# Mutating a helical minibinder against a phage tail assembly protein

The site on this phage tail assembly protein from Spirochaetales sets exposed aromatic rings beside acidic side chains. A binder has to cover the greasy surface without leaving the polar groups around it buried and unpaired. All structures here are computed, and each change in binding reflects how a structure prediction model rates the interface, with nothing measured.

Target sequence: MKTFYLKHPVSLGERTITELTLQDPHVRHLMRTDAYGVNTIAADVALCSALSGESEALLANLHIEDWALIRVELQKIYAVFFGVKAEMENNADEQNPTKAAD

Starting binder: SKELEAAIAKVKAKLDALTPGSRKRLIPIGLQLFRDRKAMFQRKLSDLLASGSNSKAARKRIRYLKKMISDSQHHIDFLKEEAKQ

Predicted structure:
């Protein structure tokens, strides 16, 4: 579960949000993307909609600065599905978090 | 390589459990993930080799990076075959 505090509040009609919370992903969330083309922004917005409970139409109004941060989180979700650990920031020698243990 | 085969089998099981649409979408995403991972390890190996170090730690790290490149390539090859279905 991860909450984004939007730099640019987003609205559709009378609904305005200032934050967006993505739930823990399950297969049912991935299935929400079946209607969209491979590797499209529309498919990523559909996944974000499934995880947040916000409509795709509202999310299509997100400022690209906020969307960029959200996309990083979506990429982590895909990495978990494929068994790729997020330790890659340190190049995951996993000799350990050298910063912490050395 | 037994750990690698188990990891690939887990990915295969996850892909086989998806609807055809989700499977078709996720395979290209997985390909890109492992290609980026392979490229990252290749850059690190290149930098390490350019450093000229011949220490025991450097040799161990070279072996590790080569293994990670190879493992990433095996994942890529697996996903390319899955895409043919």
């Amino acid at each position: 579960m991860k909450t984004f505090y939007l730099k640019h509040p987003v609205s559709l009609g009378e609904r305005t949000i200032t934050e967006l919370t993505l739930q823990d992903p399950h297969v049912r969330h991935l299935m929400r993307t079946d209607a969209y083309g491979v590797n499209t922004i529309a498919a990523d917005v559909a996944l974000c909609s499934a995880l947040s409970g916000e409509s795709e139409a509202l999310l299509a109004n997100l400022h690209i600065e906020d969307w960029a941060l959200i996309r990083v989180e979506l990429q982590k979700i895909y990495a978990v599905f494929f068994g790729v650990k997020a330790e890659m920031e340190n190049n995951a020698d996993e000799q350990n978090p050298t910063k912490a243990a050395d | 390589s037994k750990e690698l085969e188990a990891a690939i089998a887990k990915v295969k099981a996850k892909l086989d459990a998806l609807t055809p649409g989700s499977r078709k979408r996720l395979i290209p995403i997985g390909l890109q993930l492992f290609r980026d991972r392979k490229a990252m390890f290749q850059r690190k190996l290149s930098d390490l080799l350019a450093s000229g170090s011949n220490s025991k730690a450097a040799r161990k790290r070279i072996r590790y990076l080569k293994k990670m490149i190879s493992d990433s390539q095996h994942h890529i090859d697996f996903l390319k075959e899955e895409a043919k279905q």

The binder begins with three helices, which together surround target Tyr78, Phe81 and Phe82, while the start of helix 2 meets target Asp34. Each variant is compared with the working design, the best one so far.

## K14A, F34K and R61K

With K14A, F34K and R61K, the modelled interface deteriorates, and no reliable pose emerges. Binder Lys14 had packed on target Phe81 and hydrogen-bonded to its backbone, binder Phe34 had covered target Phe82 and Val84, and binder Arg61 had no steady partner. Either shortening Lys14 or putting a charge on the greasy patch could be responsible.

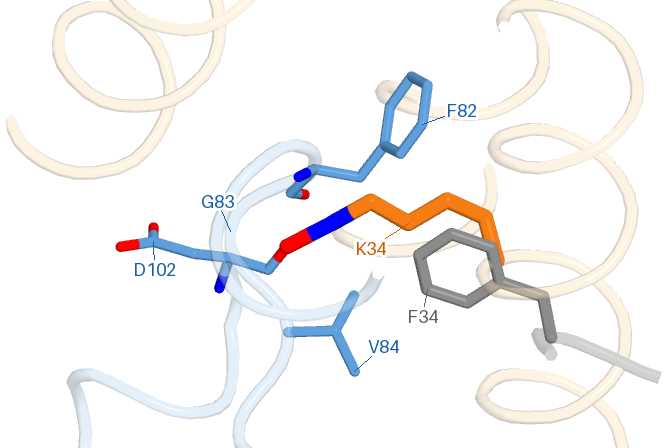
F34K near target Phe82 and Val84, with the old side chain gray, the new one orange and target residues blue. Dashes in these pictures mark polar contacts in a single prediction; a bond that most other predictions lack is treated as absent in the text.

## S22A, A57K and L65R

The variant carrying S22A, A57K and L65R is more likely to bind, by the model, and becomes the working design. Binder Ala22 gives up serine's side-chain hydrogen bond to target Asp34 but keeps the backbone one. In helix 3, position 57 stays free, while Arg65 forms a salt bridge with target Glu89 where leucine had no steady contact. That pairing may help, though no mutation is tested alone.

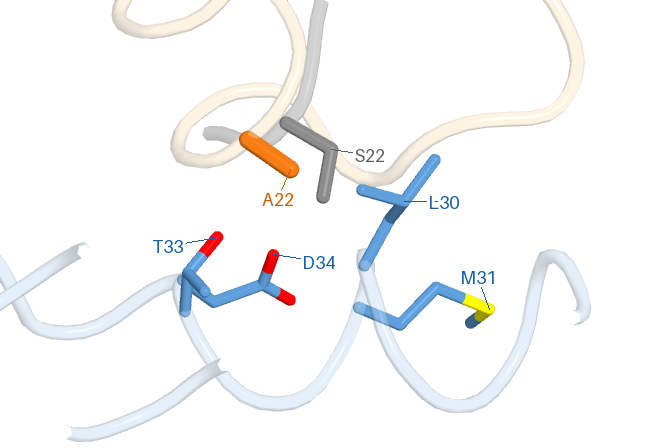
S22A beside target Thr33 and Asp34.

## R25Q

R25Q leaves the score essentially unchanged. Binder Arg25, in helix 2, had hydrogen-bonded to target Thr33. Glutamine bonds to the backbone of target Val38 instead and still packs on Ala43, suggesting that positive charge is dispensable here.

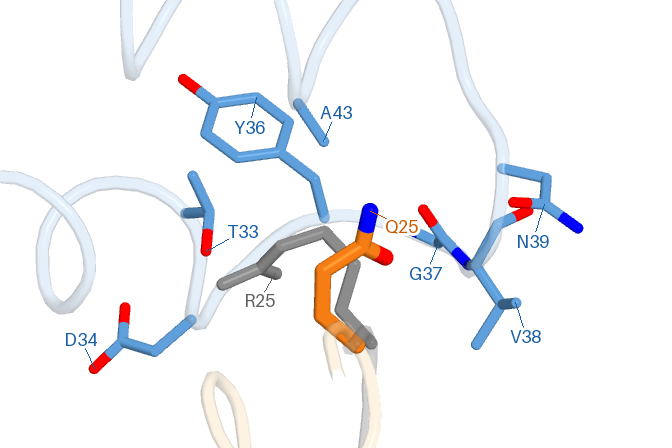
R25Q among target Thr33, Val38 and Ala43.

## L26F and P28S

Together, L26F and P28S are computed to be neutral. In helix 2, Phe26 adds target Tyr78 to leucine's contacts with Leu30, Phe81 and Phe82, and Ser28 gains a hydrogen bond to target Asn39. However, the pose shifts, and binder Arg65 stops packing on target Glu89, so gains and losses may cancel.

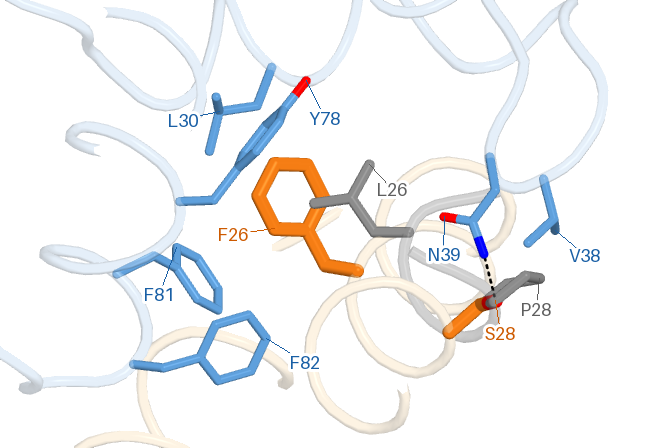
L26F and P28S with target Val38, Asn39, Tyr78, Phe81 and Phe82.

## P28S

P28S alone is superior by the score and joins the working design. Like proline, serine packs on target Val38, but it also hydrogen-bonds to Asn39 in the same loop. The new bond is a plausible cause, as is relieving helix 2 of a proline, which cannot donate a backbone hydrogen bond.

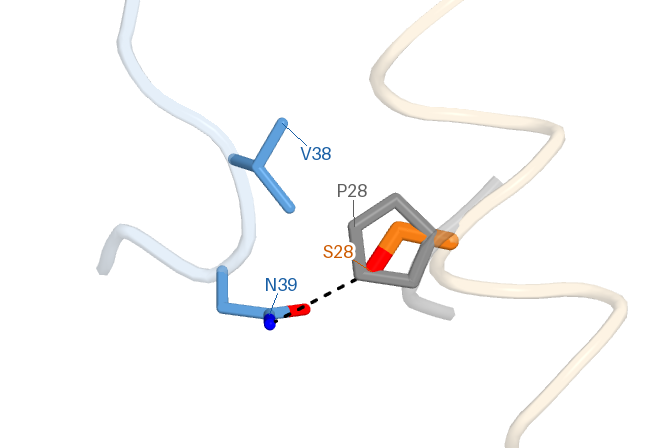
P28S facing target Val38 and Asn39.

## K10Y, G30A and Y64I

After K10Y, G30A and Y64I, the design is expected to be a much weaker binder, and its placement is uncertain. Binder Lys10 had no steady contact, Gly30 grazed target Phe82, and Tyr64 lay against target Pro97. An added methyl may crowd Phe82, or isoleucine may replace the flat ring poorly, but the effects cannot be separated.

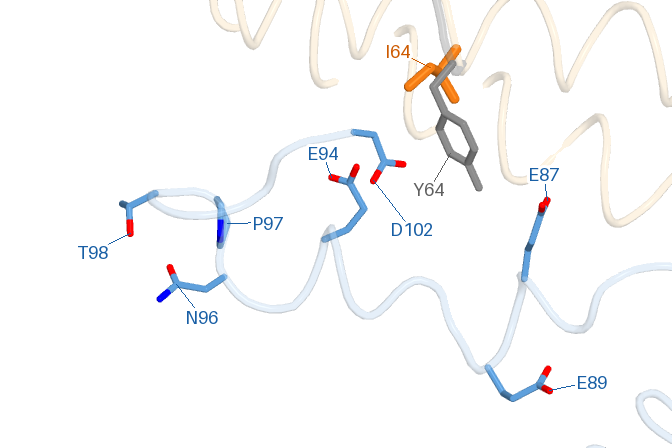
Y64I near target Glu94 and Pro97.

## L26M, S28P and K57A

The combination of L26M, S28P and K57A is inferior by the score. Binder Met26 keeps leucine's aromatic partners and adds target Leu30, while position 57 remains out of contact. Restoring proline removes the hydrogen bond to target Asn39. Given the result for P28S alone, that reversal is the likeliest cause.

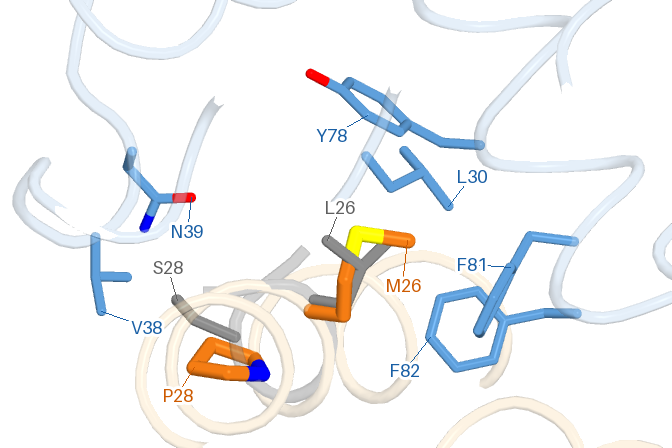
L26M and S28P with target Val38, Asn39, Tyr78, Phe81 and Phe82.

## T19P and K60R

Introducing T19P and K60R makes no real difference to the modelled interface. In the binder loop before helix 2, Pro19 packs on target Met31 and Asp34 as threonine did, but loses the hydrogen bond to Asp34. Binder Arg60 reaches target Pro97, which lysine did not steadily touch. The lost bond is either minor or offset.

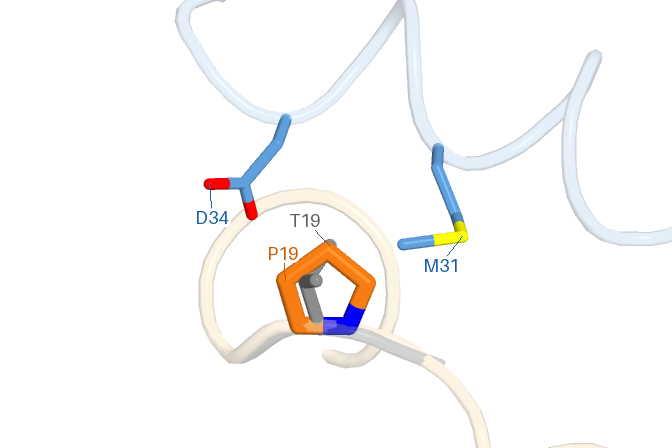
T19P against target Met31 and Asp34.

## M68L

By the model, M68L is about as likely to bind as the working design. Neither methionine nor leucine at this helix 3 position holds a steady target contact, which fits the lack of change.

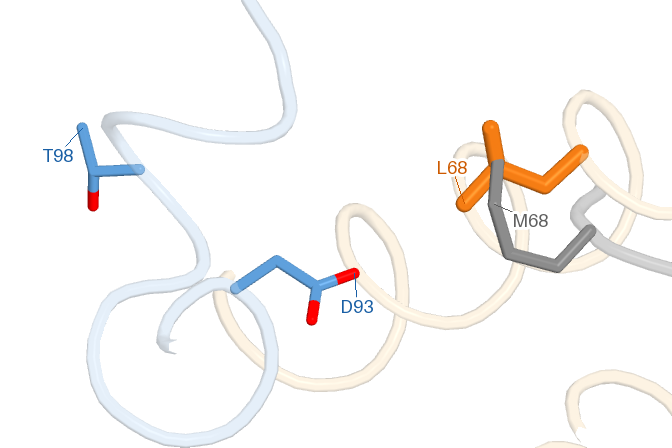
M68L near target Asp93 and Thr98.

## L15G and I62V

L15G with I62V is computed to be strongly unfavorable, leaving no dependable pose. Binder Leu15 had packed on target Phe81, whereas Ile62 had no steady target contact. Glycine removes that packing and may loosen helix 1, although valine could also disturb the binder's own fold.

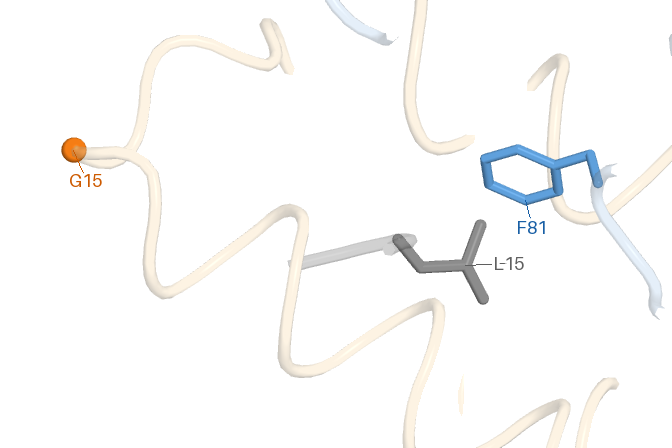
L15G beside target Phe81, with the variant overlaid on the earlier design's pose.

## R25H and K60R

The modelled interface improves with R25H and K60R, and both enter the working design. Binder Arg25, which by now forms a salt bridge with target Asp44, gives way to a histidine that lacks it. His25 keeps the target Tyr78 hydrogen bond and Ala43 packing, adds packing on Thr33 and Val38, and bonds to the Asn39 backbone. Binder Arg60 only brushes target Pro97. The compact polar ring probably matters more, but it is never tested alone.

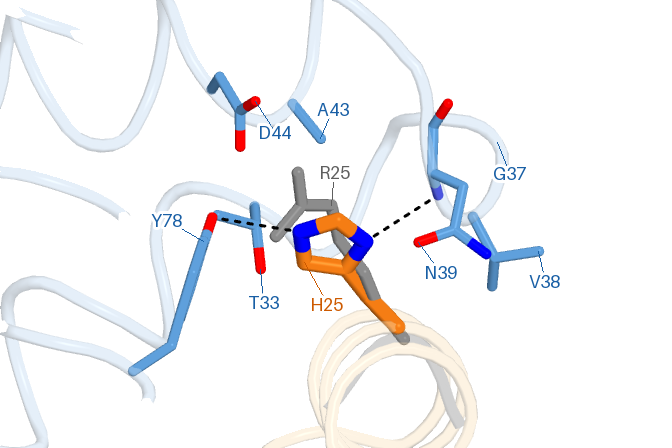
R25H among target Thr33, Val38, Asn39, Ala43, Asp44 and Tyr78.

## L26F

On its own, L26F scores level with the working design. Phenylalanine retains the contacts with target Tyr78, Phe81 and Phe82 and adds Leu30. Leucine apparently covers this hydrophobic patch well enough, and it stays.

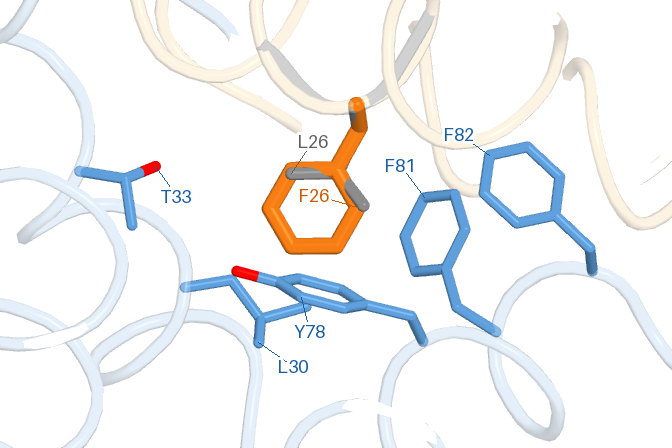
L26F against target Leu30, Tyr78, Phe81 and Phe82.

## E3R

E3R is expected to be neither a stronger nor a weaker binder. Glu3, at the start of helix 1, had rested on the target's terminal Asp102, and arginine only skims that residue and Ala101. Indifference to a charge reversal suggests that this contact contributes little.

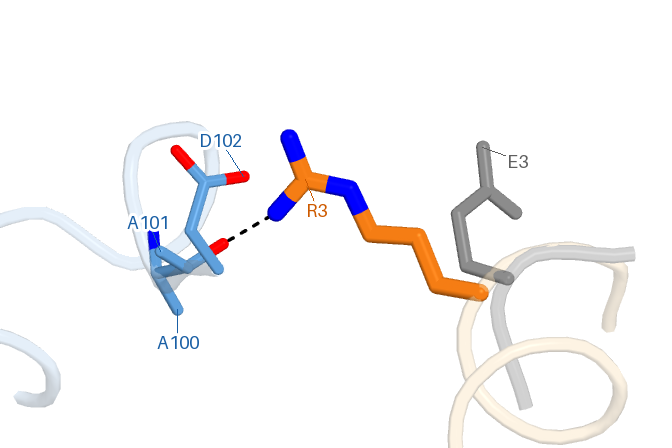
E3R near target Ala101 and Asp102.

## A22I and Y64N

With A22I and Y64N, the design is far less likely to bind, by the model, which cannot place it with confidence. Binder Ala22 had sat against target Asp34, hydrogen-bonding through its backbone, and Tyr64 had packed on target Asp93 and Pro97. Branched isoleucine may crowd Asp34, while asparagine offers little packing surface. Both variants that replace Tyr64 fare badly, but each has other mutations.

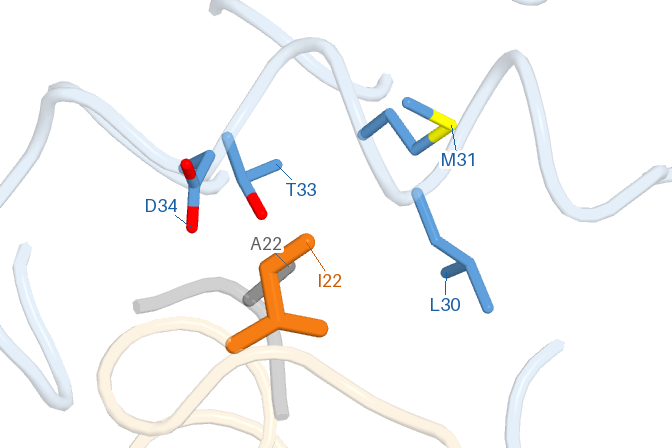
A22I beside target Thr33 and Asp34.

## V11W and G21R

V11W and G21R together are markedly inferior by the score. In helix 1, Trp11 packs on target Phe82 as valine did. Binder Arg21 packs on target Asp34 but loses glycine's backbone hydrogen bond, with no salt bridge in return. Binder His25 also loses its bond to target Tyr78, and Ser28 leaves Val38. Added bulk at either site may unseat helix 2.

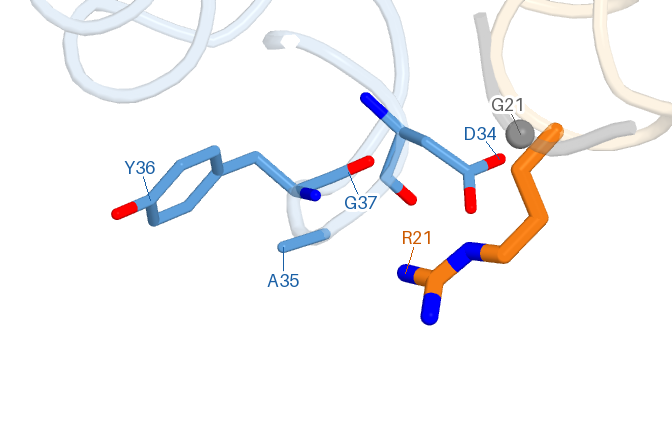
G21R next to target Asp34.

## L18R

The modelled interface deteriorates sharply with L18R, and no credible pose remains. Leu18, in the binder loop, had packed on target Phe81. A long, charged side chain is probably costly to bury against this nonpolar surface.

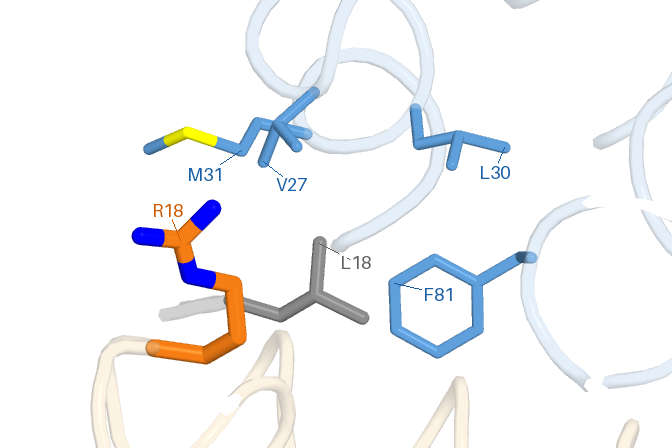
L18R near target Val27, Leu30, Met31 and Phe81.

## T19Y

T19Y is computed to be highly unfavorable, with no trustworthy pose. Binder Thr19 had packed on target Asp34 and hydrogen-bonded to it. Because the proline variant loses that bond without an overall penalty, tyrosine's bulk is the likelier problem.

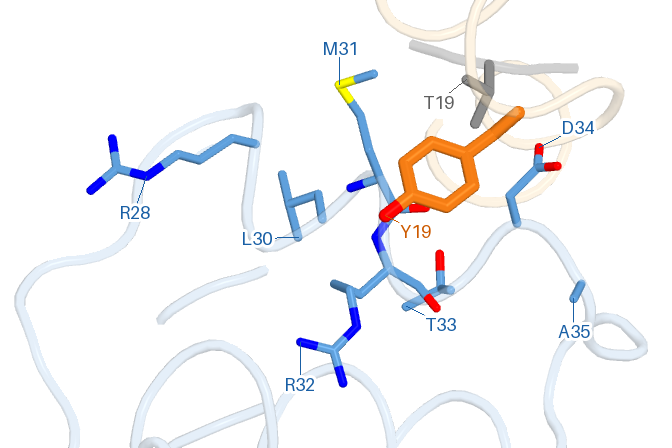
T19Y near target Met31 and Asp34, with the variant overlaid on the earlier design's pose.

## The resulting design

The best design carries S22A, R25H, P28S, A57K, K60R and L65R. It is far superior to the start by the score, and its interface is confidently predicted.

Final binder: SKELEAAIAKVKAKLDALTPGARKHLISIGLQLFRDRKAMFQRKLSDLLASGSNSKKARRRIRYRKKMISDSQHHIDFLKEEAKQ

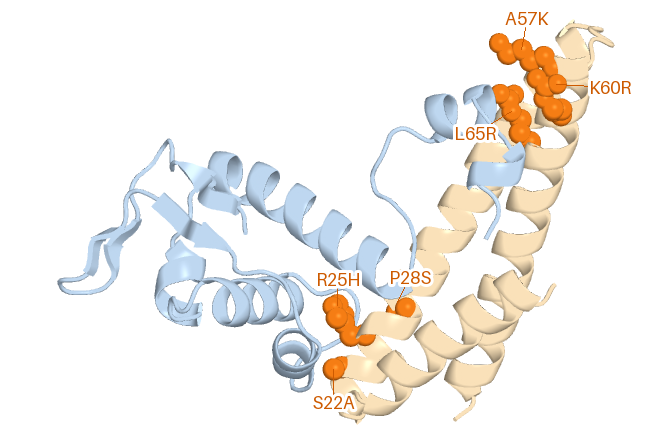
The final complex, with the target pale blue, the binder pale orange and side chains that differ from the start as orange spheres.

## What this target wants

The predictions favor nonpolar cover for target Tyr78, Phe81, Phe82 and Val84, supplied by binder Val11, Leu15, Leu18, Leu26, Ile29, Leu33, Phe34 and Leu79, with Lys14 bonding to the Phe81 backbone. Near target Asp34, they favor compact residues at binder positions 19, 21 and 22, the last two hydrogen-bonding through their backbones. The target loop at Val38 and Asn39 suits modest polar side chains such as binder His25 and Ser28. On helix 3, the best design keeps Tyr64 against target Pro97 and has Arg65 paired with target Asp93, though neither is tested alone.

The clearest things to avoid, by the model, are arginine at binder position 18, tyrosine at 19 and proline at 28. Variants with several mutations also caution, less firmly, against bulk at 11, 21, 22 or 30 and against removing the packing at 14, 15, 34 or 64.